# Interface edits in a nanobody designed against desulfoferrodoxin

The target was desulfoferrodoxin from the Terrabacteria group.

Target sequence: MAEVTFYRCAKCGNLVMLVNDGGGTLSCCGEPMKKLVAGSVDAAVEKHVPAIEPEGERISIKVGEVEHPMLEEHYIEWIALANDGRAIIKYLKPGEEPTARFRVAAGSHGTVYAYCNLHGLWKAEF

Starting nanobody, numbered sequentially along the chain: QVQLQESGGGLVQAGGSLRLSCAASGSIERIDGMGWYRQAPGKQREFVAISGLVGPRYAGSVKGRFTISRDNAKNTVYLQMNSLEPEDTAVYYCNVITESAKYWGQGTQVTVSA

Predicted starting complex, target first:
Amino acid sequence: MAEVTFYRCAKCGNLVMLVNDGGGTLSCCGEPMKKLVAGSVDAAVEKHVPAIEPEGERISIKVGEVEHPMLEEHYIEWIALANDGRAIIKYLKPGEEPTARFRVAAGSHGTVYAYCNLHGLWKAEF
Amino acid sequence: QVQLQESGGGLVQAGGSLRLSCAASGSIERIDGMGWYRQAPGKQREFVAISGLVGPRYAGSVKGRFTISRDNAKNTVYLQMNSLEPEDTAVYYCNVITESAKYWGQGTQVTVSA
Repeated sequence: MAEVTFYRCAKCGNLVMLVNDGGGTLSCCGEPMKKLVAGSVDAAVEKHVPAIEPEGERISIKVGEVEHPMLEEHYIEWIALANDGRAIIKYLKPGEEPTARFRVAAGSHGTVYAYCNLHGLWKAEF
Repeated sequence: QVQLQESGGGLVQAGGSLRLSCAASGSIERIDGMGWYRQAPGKQREFVAISGLVGPRYAGSVKGRFTISRDNAKNTVYLQMNSLEPEDTAVYYCNVITESAKYWGQGTQVTVSA
């Protein structure tokens, strides 16, 4: 499995990864949480889609081919990997570079996600 | 150029509430984020909250007490400030982010007395 599902509360900003889908409705702050759809916000693709570079038993990620801002009001909050039955999240802070490196088995496949606090969820497959 | 009109500041006792407003006009670009910073005397300006295209983000010190919301038809952002503490005393500045630039308001004073 190379995909994971995220939901966000529009009122408080809680963001969750759904580990097991039991079929119920997720709610927060009195209303259903919104399922995030990668690439659904109209914004610069070259700054948001993760750029993935293979490095043997690792992949190097930067967000994106053109570096995204990393300011308090506008930054990549985290980068996530779904690969080989694993989900890994690297949290980022304003002022850090929007990068990550993950260990992956050679020849394996997966999905890398990036989340922008203004422009939402983005992904790239490998 | 984007023009920002802030309102809603004032004096309130600890435990009280205030609601700040900031209306943006004159923007020909999409407004991607509207939010607030604050600056207390002798301190650096610090992030408070922002409402982006996908929802809000809050500084840790205000989570659970402040709520940001946005009326896109009026290009107006609101900050509902509850459970105010003396440490919330500051000038609050509206911050607006368009596709190409960011803009600042003149600030509105919030004073929380013990």

All structures and binding effects were computed, and would need confirming by experiment.

## G52W

The first mutant put tryptophan in place of the binder's CDR2 residue Gly52, which grazed target Asn117 and Leu118. The variant was predicted to lose much of its affinity. No reliable complex emerged, perhaps because the indole ring lacked room.

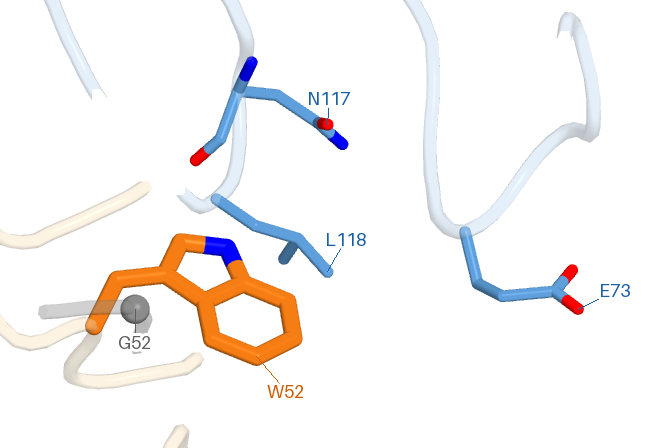
G52W near target Glu73, Asn117 and Leu118, with the old side chain gray, the new one orange and target residues blue. These views use one predicted model apiece and draw its polar contacts as dashes; the discussion ignores those that don't recur across predictions.

## G52D

The same glycine, beside target Asn117 and Leu118, became aspartate. So edited, the binder was expected to bind far less strongly. Its placement was uncertain, and a carboxylate probably fitted poorly against the nonpolar leucine.

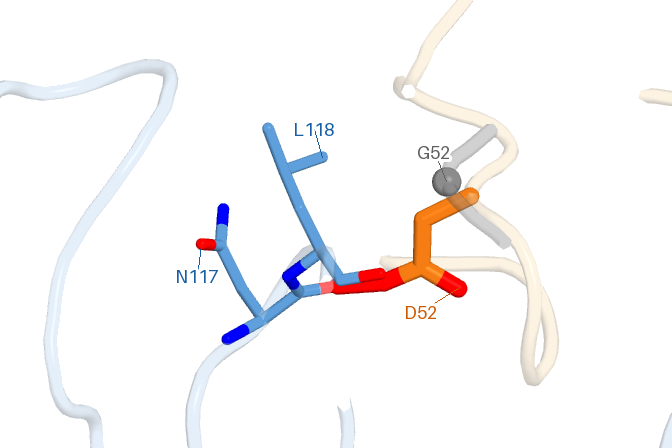
G52D near target Asn117 and Leu118.

## P56Y

Tyrosine replaced the binder's CDR2 residue Pro56, which lay against target Ala10, Cys12 and Gly13 and hydrogen-bonded to Arg8 through its backbone. The swap left a weaker predicted binder. No dependable pose was found, so contacts could not explain the loss.

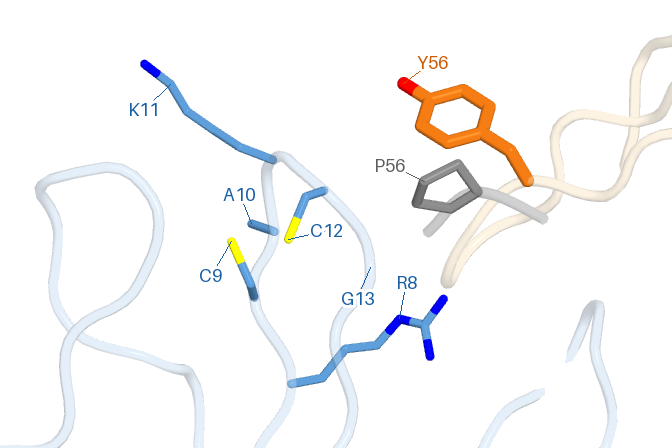
P56Y near the target stretch from Arg8 to Gly13.

## N95R

The binder's CDR3 residue Asn95, which only brushed target Glu73, became arginine. This variant gained greatly in predicted affinity and became the template for further edits. Arg95 formed a salt bridge with Glu73, while binder Ile50 lost its packing on that residue. The longer, positive side chain probably turned a marginal contact into a useful charge pair.

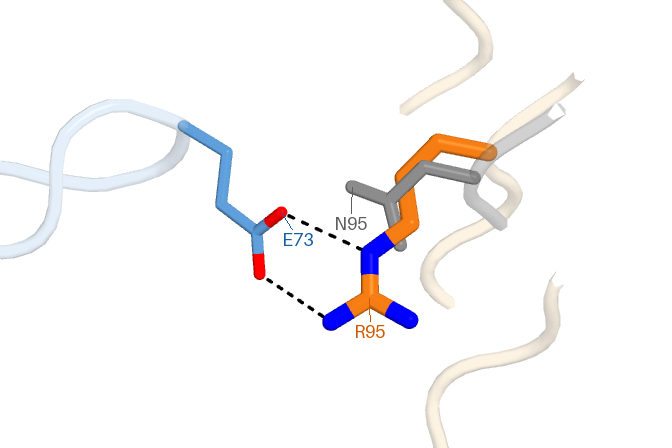
N95R near target Glu73.

## I50R

In the template, CDR2 residue Ile50 rested on target Leu118. With arginine there, the binder was predicted to bind less strongly. Arg50 formed a salt bridge with target Glu73, and binder Arg57 gained one with Glu77, but Arg57 and Phe47 lost contacts with target Glu72. Because Glu73 already paired with binder Arg95 and Lys102, another cation may have added too little to offset these losses.

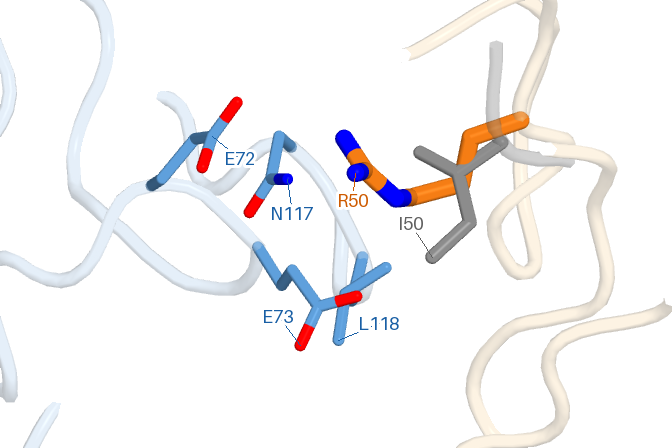
I50R near target Glu72, Glu73, Asn117 and Leu118.

## G52Y and P56L

This mutant changed both binder Gly52, beside target Asn117 and Leu118, and Pro56, which touched target Arg8, Ala10 and Gly13. Swapping in tyrosine and leucine gave a weaker predicted binder. Tyr52 lay against Asn117 and Leu118 and hydrogen-bonded to the former, while Leu56 covered Ala10 through Gly13. However, binder Ile50 and Leu53 lost contacts with Leu118, and Phe47 with Glu72, suggesting that the new contacts displaced existing ones.

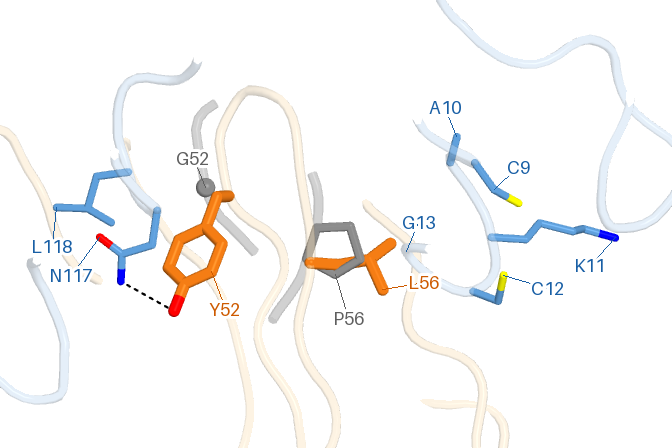
G52Y and P56L near target Cys9 to Gly13, Asn117 and Leu118.

## G52Y

Tyrosine alone replaced the template's Gly52, next to target Asn117 and Leu118. The variant lost much of its predicted affinity. Tyr52 made the same contacts as before, and binder Val54 gained others with target Tyr115, Leu118 and His119. The Phe47 and Ile50 packing and the Leu53 backbone bond disappeared again, implying that the ring shifted CDR2. The contacts did not explain why the double mutant had fared less badly.

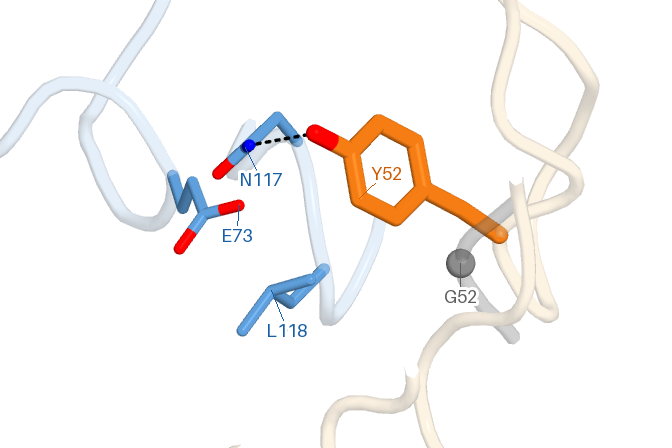
G52Y near target Glu73, Asn117 and Leu118.

## R30I

The binder's CDR1 residue Arg30 hydrogen-bonded to the backbone of target Asp42. With isoleucine in its place, the binder was expected to bind less strongly. Ile30 found no lasting partner, although binder Leu53 gained packing on target Val41. The loss of a long hydrogen-bond donor was the likely cost.

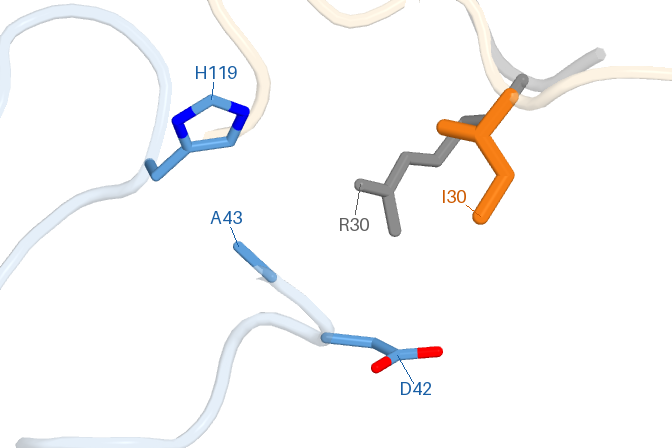
R30I near target Asp42, Ala43 and His119.

## P56L

Leucine alone replaced binder Pro56, which contacted target Arg8, Ala10 and Gly13. The swap produced a weaker predicted binder. Leu56 still rested on Ala10 and Gly13, but the backbone bond to Arg8 was gone, and binder Val54 left target Tyr115. Proline's rigidity may have helped position the loop in this template.

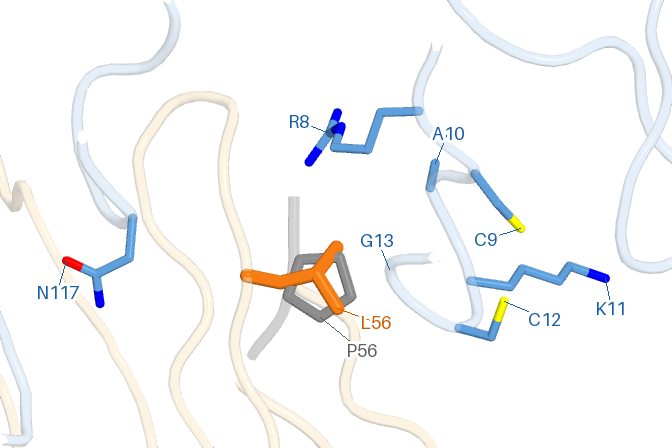
P56L near target Arg8 to Gly13 and Asn117.

## G33L and V54L

Leucines replaced binder Gly33 in CDR1, which skimmed target Leu118, and Val54 in CDR2, which lay against target Tyr115 and Gly120. The variant's predicted affinity fell sharply. No trustworthy pose remained, and the effects of the two edits could not be separated.

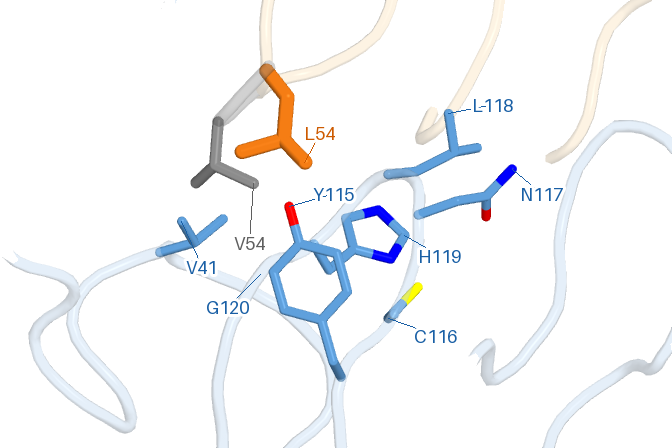
V54L near target Val41 and Tyr115 to Gly120.

## V54Y and P56I

Binder Val54, against target Tyr115 and Gly120, became tyrosine, and Pro56, against target Arg8, Ala10 and Gly13, became isoleucine. With these edits, the binder was predicted to bind far more strongly, and it became the new template, retaining N95R.

Tyr54 spread across target Val41, Tyr115 and Asn117 through Gly120, and its backbone hydrogen-bonded to Tyr115 and Asn117. Ile56 made no persistent contact. Binder Leu53 traded its backbone bond with Leu118 for one with Arg8, Ile50 moved from Leu118 to Glu73, and Asp32 settled against Leu118. Broad aromatic packing was a plausible source of the gain, but neither edit was tested alone.

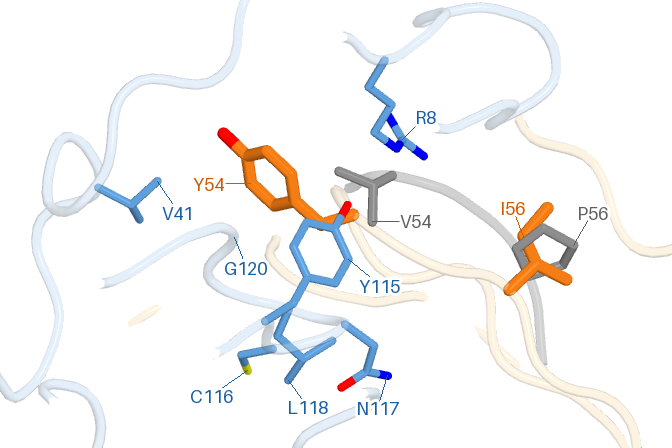
V54Y and P56I near target Arg8, Val41, Tyr115 to Leu118 and Gly120, with the old binder laid onto the new pose.

## I50L and G52S

Binder Ile50, now against target Glu73, became leucine, and Gly52, still beside target Asn117 and Leu118, became serine. Swapping in this pair left a weaker predicted binder. Leu50 kept the Glu73 contact, and Ser52 touched Leu118 and hydrogen-bonded to the Asn117 backbone. Binder Tyr54 lost its own bond to that backbone, so even a small side chain at 52 may have disturbed the loop, although Leu50 could also have contributed.

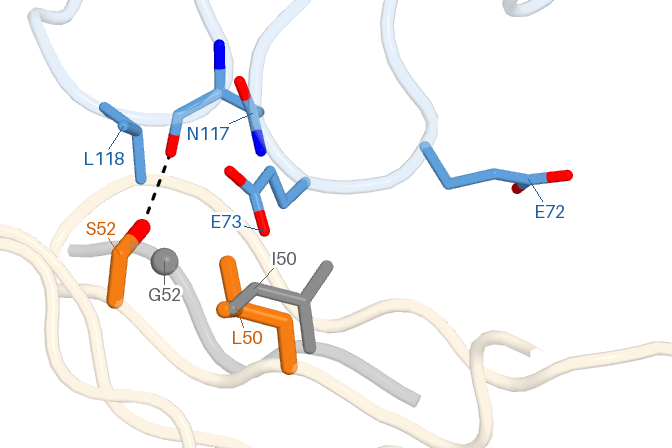
I50L and G52S near target Glu72, Glu73, Asn117 and Leu118.

## R57I and I97F

The binder's CDR2 residue Arg57 formed a salt bridge with target Glu72 and lay against Tyr75 and Pro94, while CDR3 residue Ile97 rested on target Glu73 and Leu118. The R57I and I97F variant lost much of its predicted affinity. Ile57 touched Tyr75 and Asn117 but could not pair with Glu72. Phe97 kept its predecessor's partners, yet binder Arg95 and Lys102 both lost their salt bridges to Glu73. Weakened charge pairing probably outweighed new packing, though neither edit could be singled out.

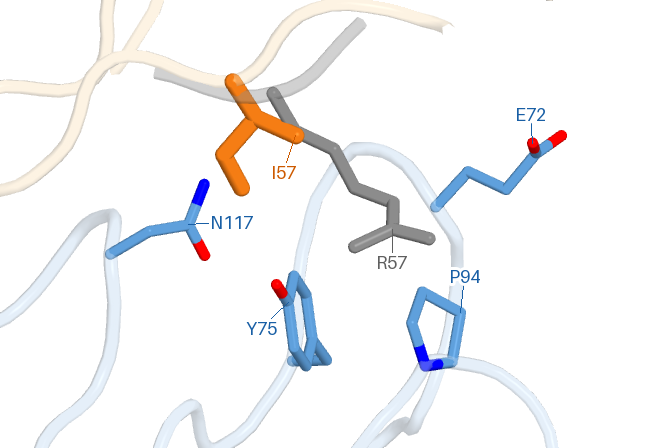
R57I near target Glu72, Tyr75, Pro94 and Asn117.

## G33T

Threonine replaced binder Gly33, which lightly contacted target Leu118. Thus edited, the binder was expected to bind far less strongly. The complex could not be modelled with confidence. As in the mutant carrying Leu33, a side chain here may have crowded Leu118.

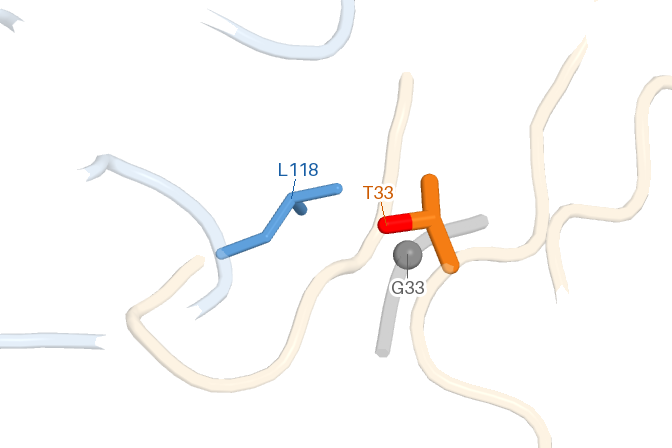
G33T near target Leu118.

## Y54Q and G55Y

Binder Tyr54, which covered the target surface from Tyr115 to Gly120, became glutamine, and Gly55, backbone-bonded to target Asn117, became tyrosine. These swaps left a much weaker predicted binder. Its pose was unresolved. Removing the aromatic surface at 54, constraining the backbone at 55, or both could have been responsible.

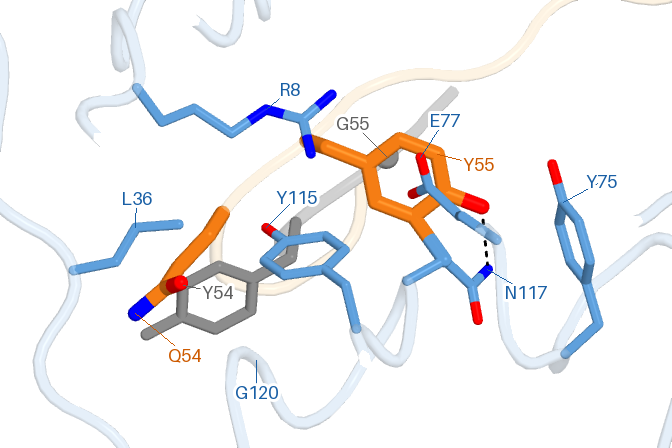
Y54Q and G55Y near target Arg8, Tyr75, Tyr115, Asn117 and Gly120.

## R30M and G52R

Methionine replaced binder Arg30, bonded to the target's Asp42 backbone, and arginine replaced Gly52, beside target Asn117 and Leu118. The variant showed a large predicted loss of affinity. No convincing complex formed. Earlier single edits had proved costly at both positions, so either could have contributed.

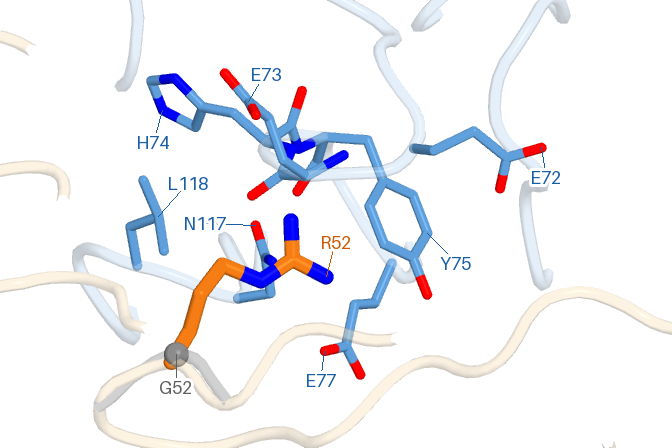
G52R near target Glu72 to Tyr75, Asn117 and Leu118, with the variant laid onto the template's pose.

## G52D and R95N

Binder Gly52, next to target Asn117 and Leu118, became aspartate, and Arg95, paired with target Glu73, reverted to asparagine. With both edits, the binder was predicted to bind far less strongly. No reliable pose was obtained, consistent with repeating an unfavorable edit while undoing a favorable one.

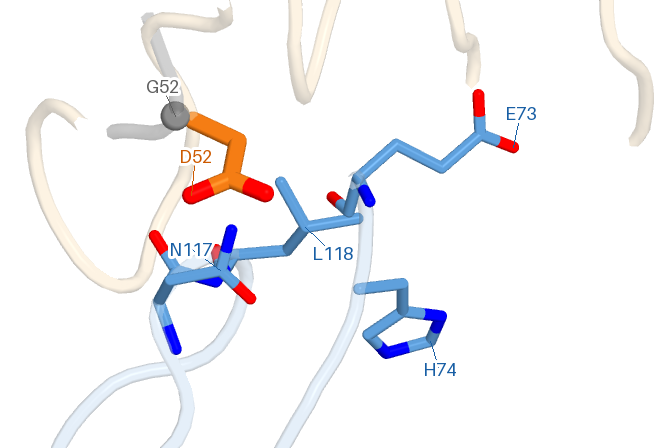
G52D near target Glu73, His74, Asn117 and Leu118, with the variant laid onto the template's pose.

## R30Y and Y54D

Tyrosine replaced binder Arg30, which reached the backbone of target Asp42, and aspartate replaced Tyr54, which lay across target Val41 and the Tyr115 region. Swapping in the pair gave a far weaker predicted binder. Its position on the target was uncertain. A short, charged aspartate seemed a poor substitute for the ring, but the change at 30 may also have mattered.

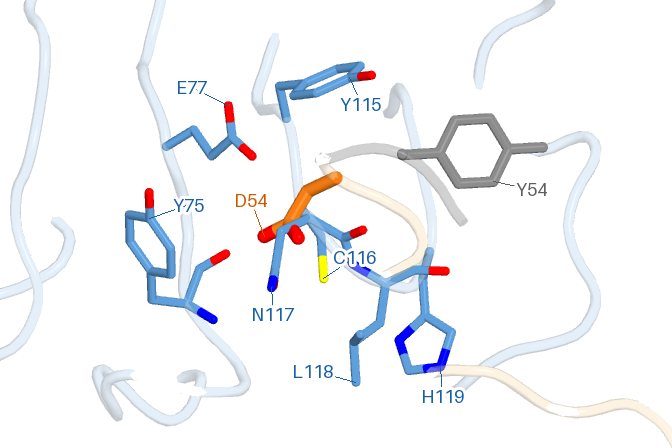
Y54D near target Tyr75, Glu77 and Tyr115 to His119, with the variant laid onto the template's pose.

## Final design and interface preferences

The best design carried V54Y, P56I and N95R. It had a confidently modelled interface and was predicted to bind far more strongly than the starting nanobody.

Final sequence: QVQLQESGGGLVQAGGSLRLSCAASGSIERIDGMGWYRQAPGKQREFVAISGLYGIRYAGSVKGRFTISRDNAKNTVYLQMNSLEPEDTAVYYCRVITESAKYWGQGTQVTVSA

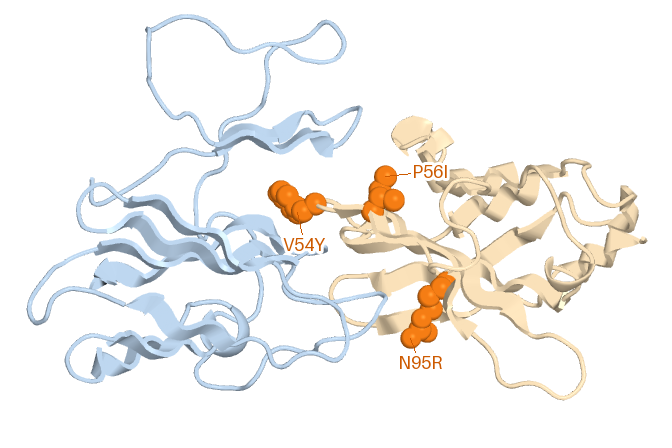
The final complex, with the target pale blue, the binder pale orange and side chains that differ from the start as orange spheres.

The predictions favored positive side chains facing the target's acidic Glu72 and Glu73: binder Arg57 for the former, and Arg95 and Lys102 for the latter, supported by Phe47 packing and a Tyr37 hydrogen bond. They also favored tyrosine at binder position 54, together with Ile56, covering target Val41 and the Tyr115 to Gly120 region while the CDR2 backbone bonded to Asn117. Binder Arg30 supplied a long donor to the Asp42 backbone, and Asp32 and Ile97 flanked target Leu118.

The predictions argued against any side chain tried at binder Gly33 or Gly52, where space near Leu118 appeared tight, and against a further arginine at 50. They also disfavored trading Arg30 or Arg57 for hydrophobic residues, or Tyr54 for smaller polar ones, although the evidence at 54 and 57 came only from double mutants.